# Side-chain swaps in a minibinder against a Deinococcus DUF2383 domain-containing protein

Target sequence: MLTNEQTLDKLQYILGTLKDGEVGYKDAAEHTTDPSIRTLMLEGHQQRSQLVGEIEQHIARLGGAPQERSSVGAALHRTWLNVRDALTGKDDYAVVAEAERGEDAAVENYQDVLKEEGLPADVRSVIESQYTQVKGMHDRVRDLKHTLEANKA

Starting minibinder: DRTEKAFLRVKAQAKSMSEKKKEMLLDFLGKFFRKSGYLKFTKEQSEEGDDLFEKYVDIVLNSSDDDEEADEEAAAVAAAADALFAQAAAQ

Here is the predicted structure of the unmutated complex.
């Protein structure tokens, strides 16, 4: 069984994953002109915001507080965004492909945490429920990417 | 630092880069950032992470698109990074 501190570390890892996705979906919604794509990106943004709140509530129940990026981590994040923008195209396929990359990472991060056999049952239940929602959104974004890929000339 | 300098090397070549290389770098660099920013690393793990990051960038930037040996080496470096992240996530 994980200690309280170890459990908090897993929740903070999930929280960071969700916060990165929350920002990522907002960015994607702002960079598309297609209303259908924008709607899906905003749905992803809203999903992430709800999941963030659930994780923050559980962290508080364990006596913790949400972690913030360090100043070094924030600087690295800005550098990554600049490189990402330089490497990705500006079309809707590129926007959705980048969203899918973020979703792939989120799915993997949830899977990594769920492999931990020592997770308390209530925490595991929350993370399993969230995983189902994250995987569902991931599959929708992936399917959209494939549709756009097939249409690309 | 070392990772920021490697990021800047990628940015400098972005306009001349093939779509294959762009996708490989977006996948690896994005994963690296998304995992490393929220994990607790020992000093040794941080140095290994930096080494793997620079090596992946070197392989991709210095290879041709049909270099199967470079593709296999890049995949091995990516797998080593995944193992490092899994180790850090378990501690």
């Amino acid at each position: 069984m994980l200690t309280n501190e170890q459990t908090l570390d897993k929740l903070q890892y999930i929280l960071g994953t969700l916060k990165d996705g929350e920002v990522g979906y907002k960015d994607a919604a702002e960079h598309t002109t297609d209303p259908s794509i924008r709607t899906l990106m905003l749905e992803g943004h809203q999903q992430r915001s709800q999941l963030v709140g659930e994780i923050e509530q559980h962290i508080a129940r364990l006596g913790g507080a949400p972690q913030e990026r360090s100043s070094v981590g924030a600087a690295l994040h800005r550098t990554w965004l600049n490189v990402r923008d330089a490497l990705t195209g500006k079309d809707d396929y590129a926007v959705v492909a980048e969203a899918e990359r973020g979703e792939d990472a989120a799915v993997e991060n949830y899977q990594d945490v769920l492999k931990e056999e020592g997770l308390p049952a209530d925490v595991r239940s929350v993370i399993e429920s969230q995983y189902t929602q994250v995987k569902g959104m991931h599959d929708r974004v992936r399917d959209l990417k494939h549709t756009l890929e097939a249409n690309k000339a | 630092d070392r990772t920021e300098k490697a990021f800047l090397r990628v940015k400098a070549q972005a306009k001349s880069m093939s779509e294959k290389k762009k996708e490989m770098l977006l996948d690896f660099l994005g994963k690296f950032f998304r995992k490393s920013g929220y994990l607790k690393f020992t000093k040794e793990q941080s140095e290994e992470g930096d080494d793997l990051f620079e090596k992946y960038v070197d392989i991709v930037l210095n290879s041709s698109d049909d270099d199967e040996e470079a593709d296999e080496e890049a995949a091995a470096v990516a797998a080593a990074a995944d193992a490092l992240f899994a180790q850090a996530a378990a501690q």

Every structure and every effect on binding described here is a computer prediction, not a measurement.

## V10F

The first mutant carries V10F, and it underperforms the starting design in silico. Val10, on binder helix 1, rests against the target's Val83 and Leu87, whereas the phenylalanine version yields no reliable bound arrangement. The ring may be too bulky for a spot where valine fits. The starting sequence remains the working design.

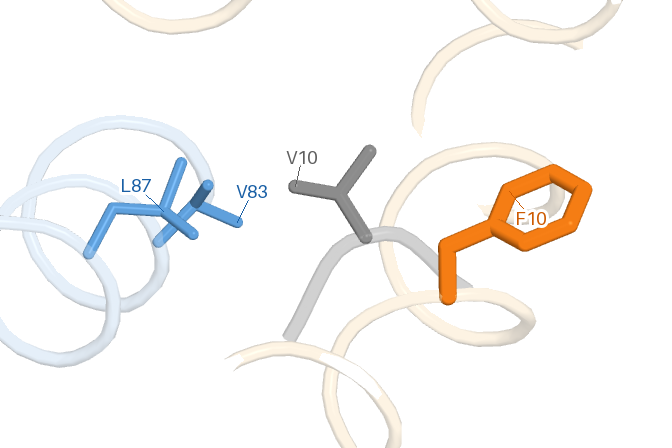
V10F beside target Val83 and Leu87, with the old side chain in gray, the new one in orange and target residues in blue. These views use one predicted model apiece and draw its polar contacts as dashes; the text goes by what most predictions agree on, which may be fewer bonds.

## L29M and A89F

With L29M and A89F together, predicted binding is stronger. On binder helix 2, Met29 leans on the target's Trp80 just as leucine did. On helix 4, Ala89 offered only a backbone hydrogen bond to target Lys10. Phe89 keeps that bond and lays its ring against the target's Lys10, Tyr13, Asp112, Val113 and Glu116. Binder Tyr38 also gains a hydrogen bond to the backbone of target Gly16.

The newly covered surface is a plausible source of the gain, although the pairing leaves the credit open. Both swaps enter the working design.

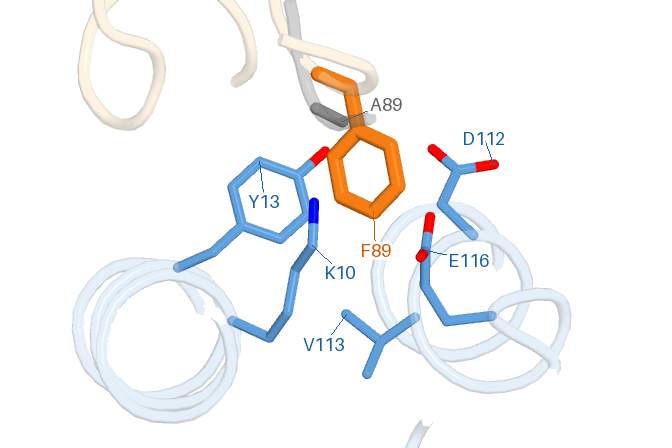
A89F with target Lys10, Tyr13, Asp112, Val113 and Glu116.

## Y38W

Y38W leaves predicted binding about where it was. Tyr38, on binder helix 2, sits against the target's Tyr13, Gly16 and Asp20, and hydrogen-bonds to Asp20, Arg69 and the Gly16 backbone. Tryptophan covers the same patch and touches Arg69, but keeps only the bond to Asp20. Extra ring surface may offset the lost polar contacts. The swap is not kept.

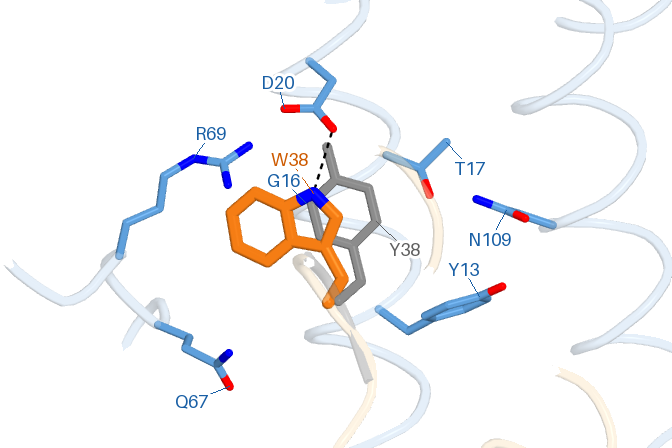
Y38W among target residues including Tyr13, Gly16, Asp20 and Arg69.

## G30A and F89A

This mutant combines G30A with F89A, and the modelled interaction gets weaker. Ala30 on binder helix 2 meets target Trp80, which glycine only grazed, and binder Met29 and Tyr38 pick up contacts with target Val83 and Arg69, respectively. Position 89, however, is reduced to its backbone hydrogen bond. Losing the ring probably outweighs those additions, though Ala30 could carry a cost of its own. The working design keeps Gly30 and Phe89.

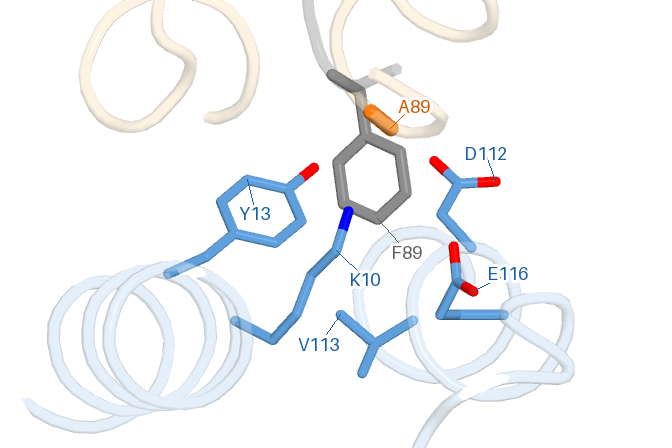
F89A with target Lys10, Tyr13, Asp112, Val113 and Glu116.

## M29V and Y38H

Pairing M29V with Y38H makes little difference in silico. The binder's Val29 still touches target Trp80 and also reaches Val83. His38 stays against the target's Tyr13 and Gly16 and preserves the hydrogen bonds to Asp20 and the Gly16 backbone, losing the one to Arg69. Either both smaller residues are adequate substitutes or their effects cancel. The working design is unchanged.

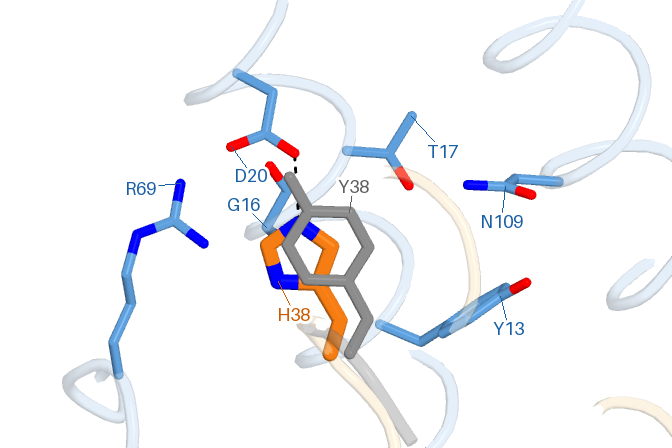
Y38H near target Tyr13, Gly16, Asp20 and Arg69.

## E4R and F7Y

The mutant with E4R and F7Y, both on binder helix 1, is predicted to bind about as tightly as the working design. Glu4 lay against target Thr79, while arginine only brushes Thr79 and Leu76. Tyr7 retains phenylalanine's contacts with target Thr79, Trp80 and Val83 and adds Leu76. A small loss may balance a small gain, and neither swap is carried forward.

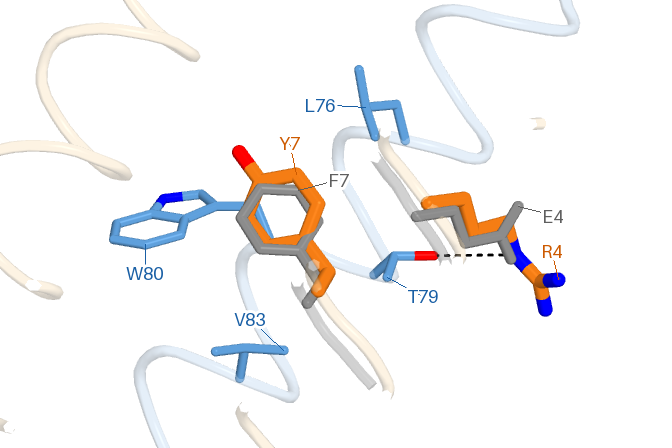
F7Y and E4R with target Leu76, Thr79, Trp80 and Val83.

## L26R

L26R is predicted to impair binding. Leu26, on binder helix 2, nestles among the target's Arg84, Leu87 and Arg101, where the arginines' carbon stems can serve as hydrophobic surface. Arg26 gains a hydrogen bond to the Leu87 backbone but loses the Arg84 contact and brings a positive charge close to Arg101. The salt bridge from binder Asp27 to Arg101 disappears too. Charge repulsion is a likely culprit, and Leu26 stays.

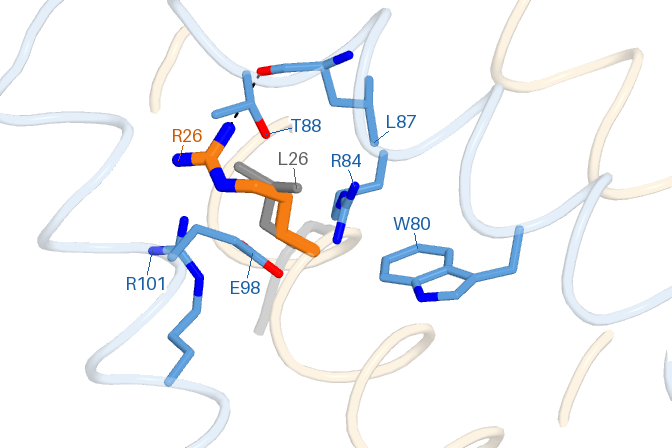
L26R among target residues including Arg84, Leu87 and Arg101.

## K22L and M29L

Predicted binding is weaker with K22L and M29L. The contacts don't explain why: binder position 22, on helix 2, still touches target Leu87, and position 29 still touches target Trp80. Either swap could be responsible, and both are dropped.

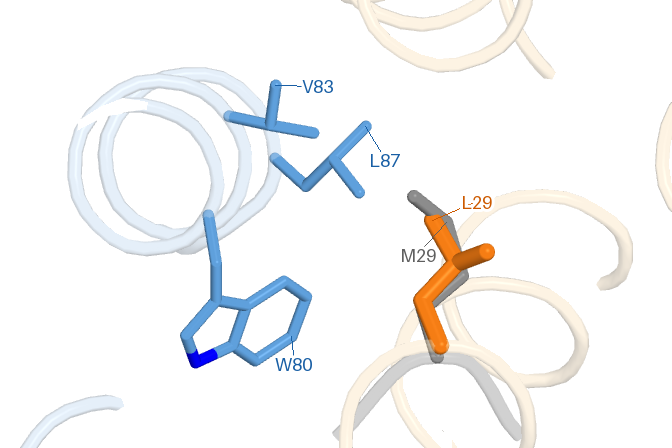
M29L beside target Trp80, Val83 and Leu87.

## K22F

On its own, K22F underperforms the working design in silico. Phenylalanine keeps lysine's contact with target Leu87 and adds Thr88, so lost contact is not the explanation. Both mutants with a hydrophobic residue here fare worse, which may mean that the site suits lysine's mix of a greasy stem and a water-facing charge. The binder keeps Lys22.

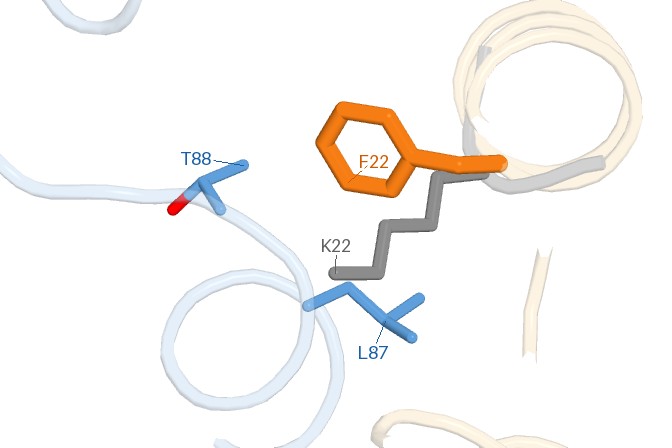
K22F beside target Leu87 and Thr88.

## D27W and Y38H

When D27W is combined with Y38H, the binder is predicted to bind more tightly. Asp27 on helix 2 formed a salt bridge with target Arg101, which Trp27 scarcely reaches. His38 again hydrogen-bonds to the target's Asp20 and Gly16 backbone while giving up Arg69.

These contacts do not account for the gain. Y38H made no clear difference alongside M29V, but neither of the present swaps is tested alone, so neither can claim the credit. Both join the working design.

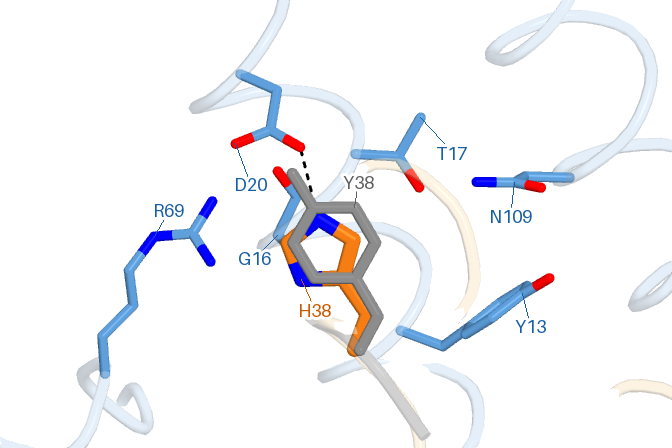
Y38H with target Tyr13, Gly16, Thr17, Asp20, Arg69 and Asn109.

## L39A

The modelled interaction gets weaker with L39A. Leu39, in the loop after binder helix 2, presses against the ring of target Tyr13, and alanine is too short to do much more than skim it. New contacts from binder Glu4 to target Thr79 and binder Phe7 to target Leu76 apparently fail to make up for the lost hydrophobic cover. Leu39 is retained.

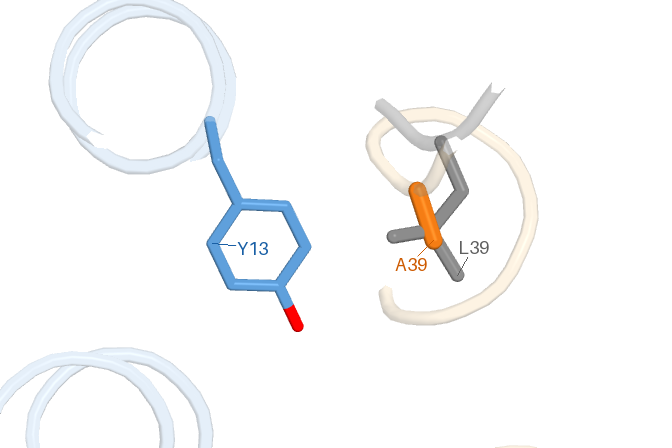
L39A next to target Tyr13.

## R34L

The R34L mutant is predicted to bind more weakly. Arg34, on binder helix 2, lies along the target's Gly102 and Ala105 and forms a salt bridge with Glu98. Leucine touches target Ala105 and Asp20 but has no charge to offer either acid. This suggests that arginine's reach and charge matter here, and it stays in the working design.

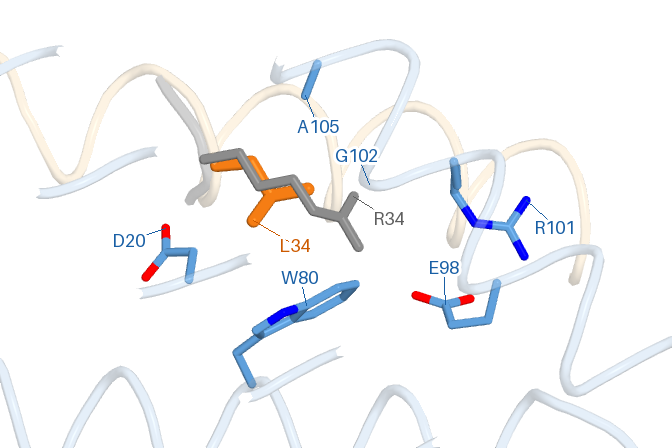
R34L among target residues including Asp20, Glu98, Gly102 and Ala105.

## R34D and H38S

With R34D and H38S, predicted binding is far weaker. No trustworthy bound structure emerges, so any explanation rests on what is removed. Aspartate puts a negative charge where the binder paired with target Glu98, and serine is probably too small to replace histidine against target Tyr13, Gly16 and Asp20. Their shares of the damage cannot be separated, and neither is kept.

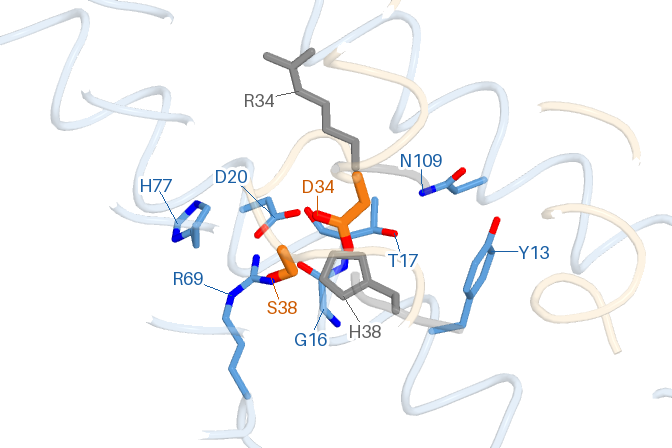
H38S and R34D laid onto the working design's pose, with target residues including Tyr13, Gly16, Asp20 and Asn109.

## V10Y and M17V

The mutant carrying V10Y and M17V underperforms in silico by a wide margin. The binder's Tyr10 still contacts target Val83 and Leu87, but Val17, in the loop after helix 1, loses methionine's contact with Leu87 and finds no lasting replacement. Shorter reach at 17 could be to blame, as could crowding at 10, which would agree with V10F. Val10 and Met17 remain.

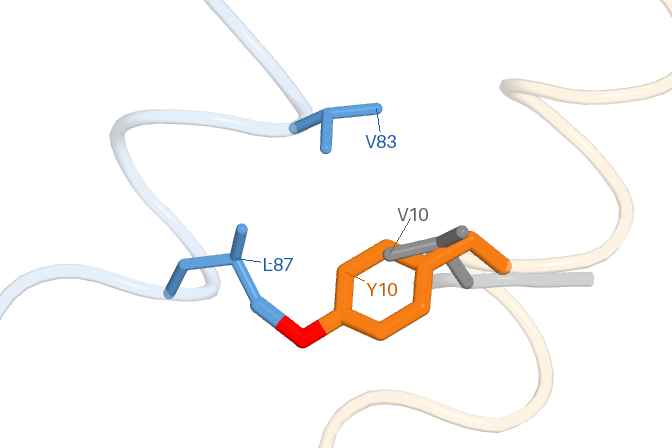
V10Y beside target Val83 and Leu87.

## F7M

F7M is predicted to improve binding. Met7 on binder helix 1 keeps the contacts with target Thr79 and Trp80 but lets go of Val83. Binder Met29 now reaches that valine, and binder Glu4 gains a hydrogen bond to Thr79. Since tyrosine here, paired with E4R, changed little, a flexible chain may let the neighbors settle in a way that neither ring does. The swap is kept.

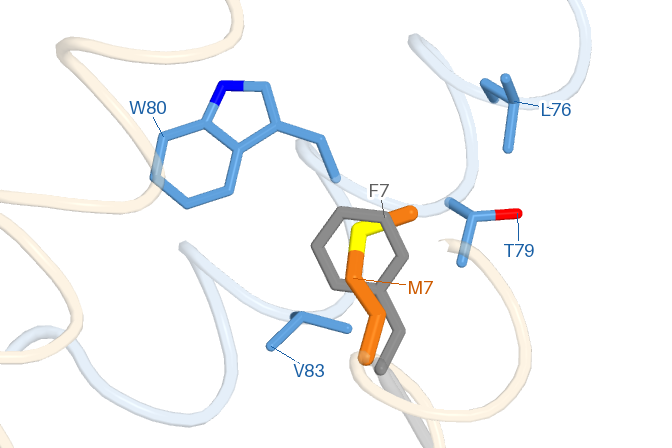
F7M with target Leu76, Thr79, Trp80 and Val83.

## What this target wants from a binder

The best design of the series carries F7M, D27W, L29M, Y38H and A89F. It far outperforms the start in silico, and its interface is predicted with confidence.

Final sequence: DRTEKAMLRVKAQAKSMSEKKKEMLLWFMGKFFRKSGHLKFTKEQSEEGDDLFEKYVDIVLNSSDDDEEADEEAAAVAAAADALFAQAFAQ

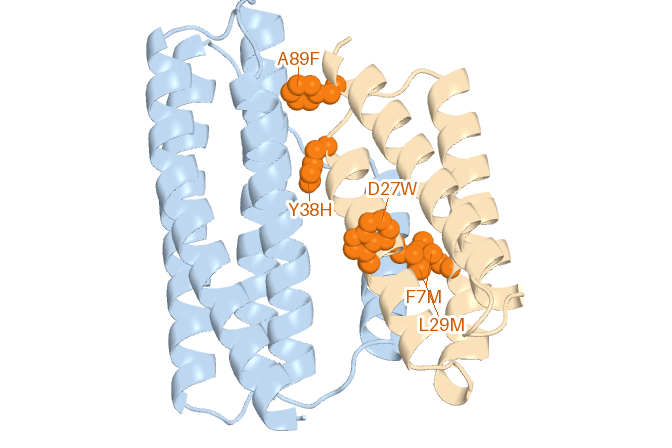
The final complex, with the target in pale blue, the binder in pale orange and side chains that differ from the start as orange spheres.

The predictions favor moderately sized or flexible hydrophobic side chains along the target helix bearing Trp80, Val83 and Leu87. The binder supplies Met7, Val10, Met17, Leu26 and Met29, supported by Phe33 and Lys22. Around target Tyr13, they favor fuller cover from binder Leu39 and Phe89, plus a ring at 38 that can hydrogen-bond to target Asp20. Trp27 belongs to the best design, but its role is unexplained.

The modelled interface also pairs positive binder residues with the target's acids: Arg34 with Glu98, Lys35 with Glu108 and Asp112, and Lys40 with Asp9. Of these, only Arg34 is probed by a swap.

The predictions argue against aromatic bulk at binder position 10, a hydrophobic replacement for Lys22, a positive charge at 26 beside target Arg101, trimming Leu39 to alanine, and giving up the arginine at 34.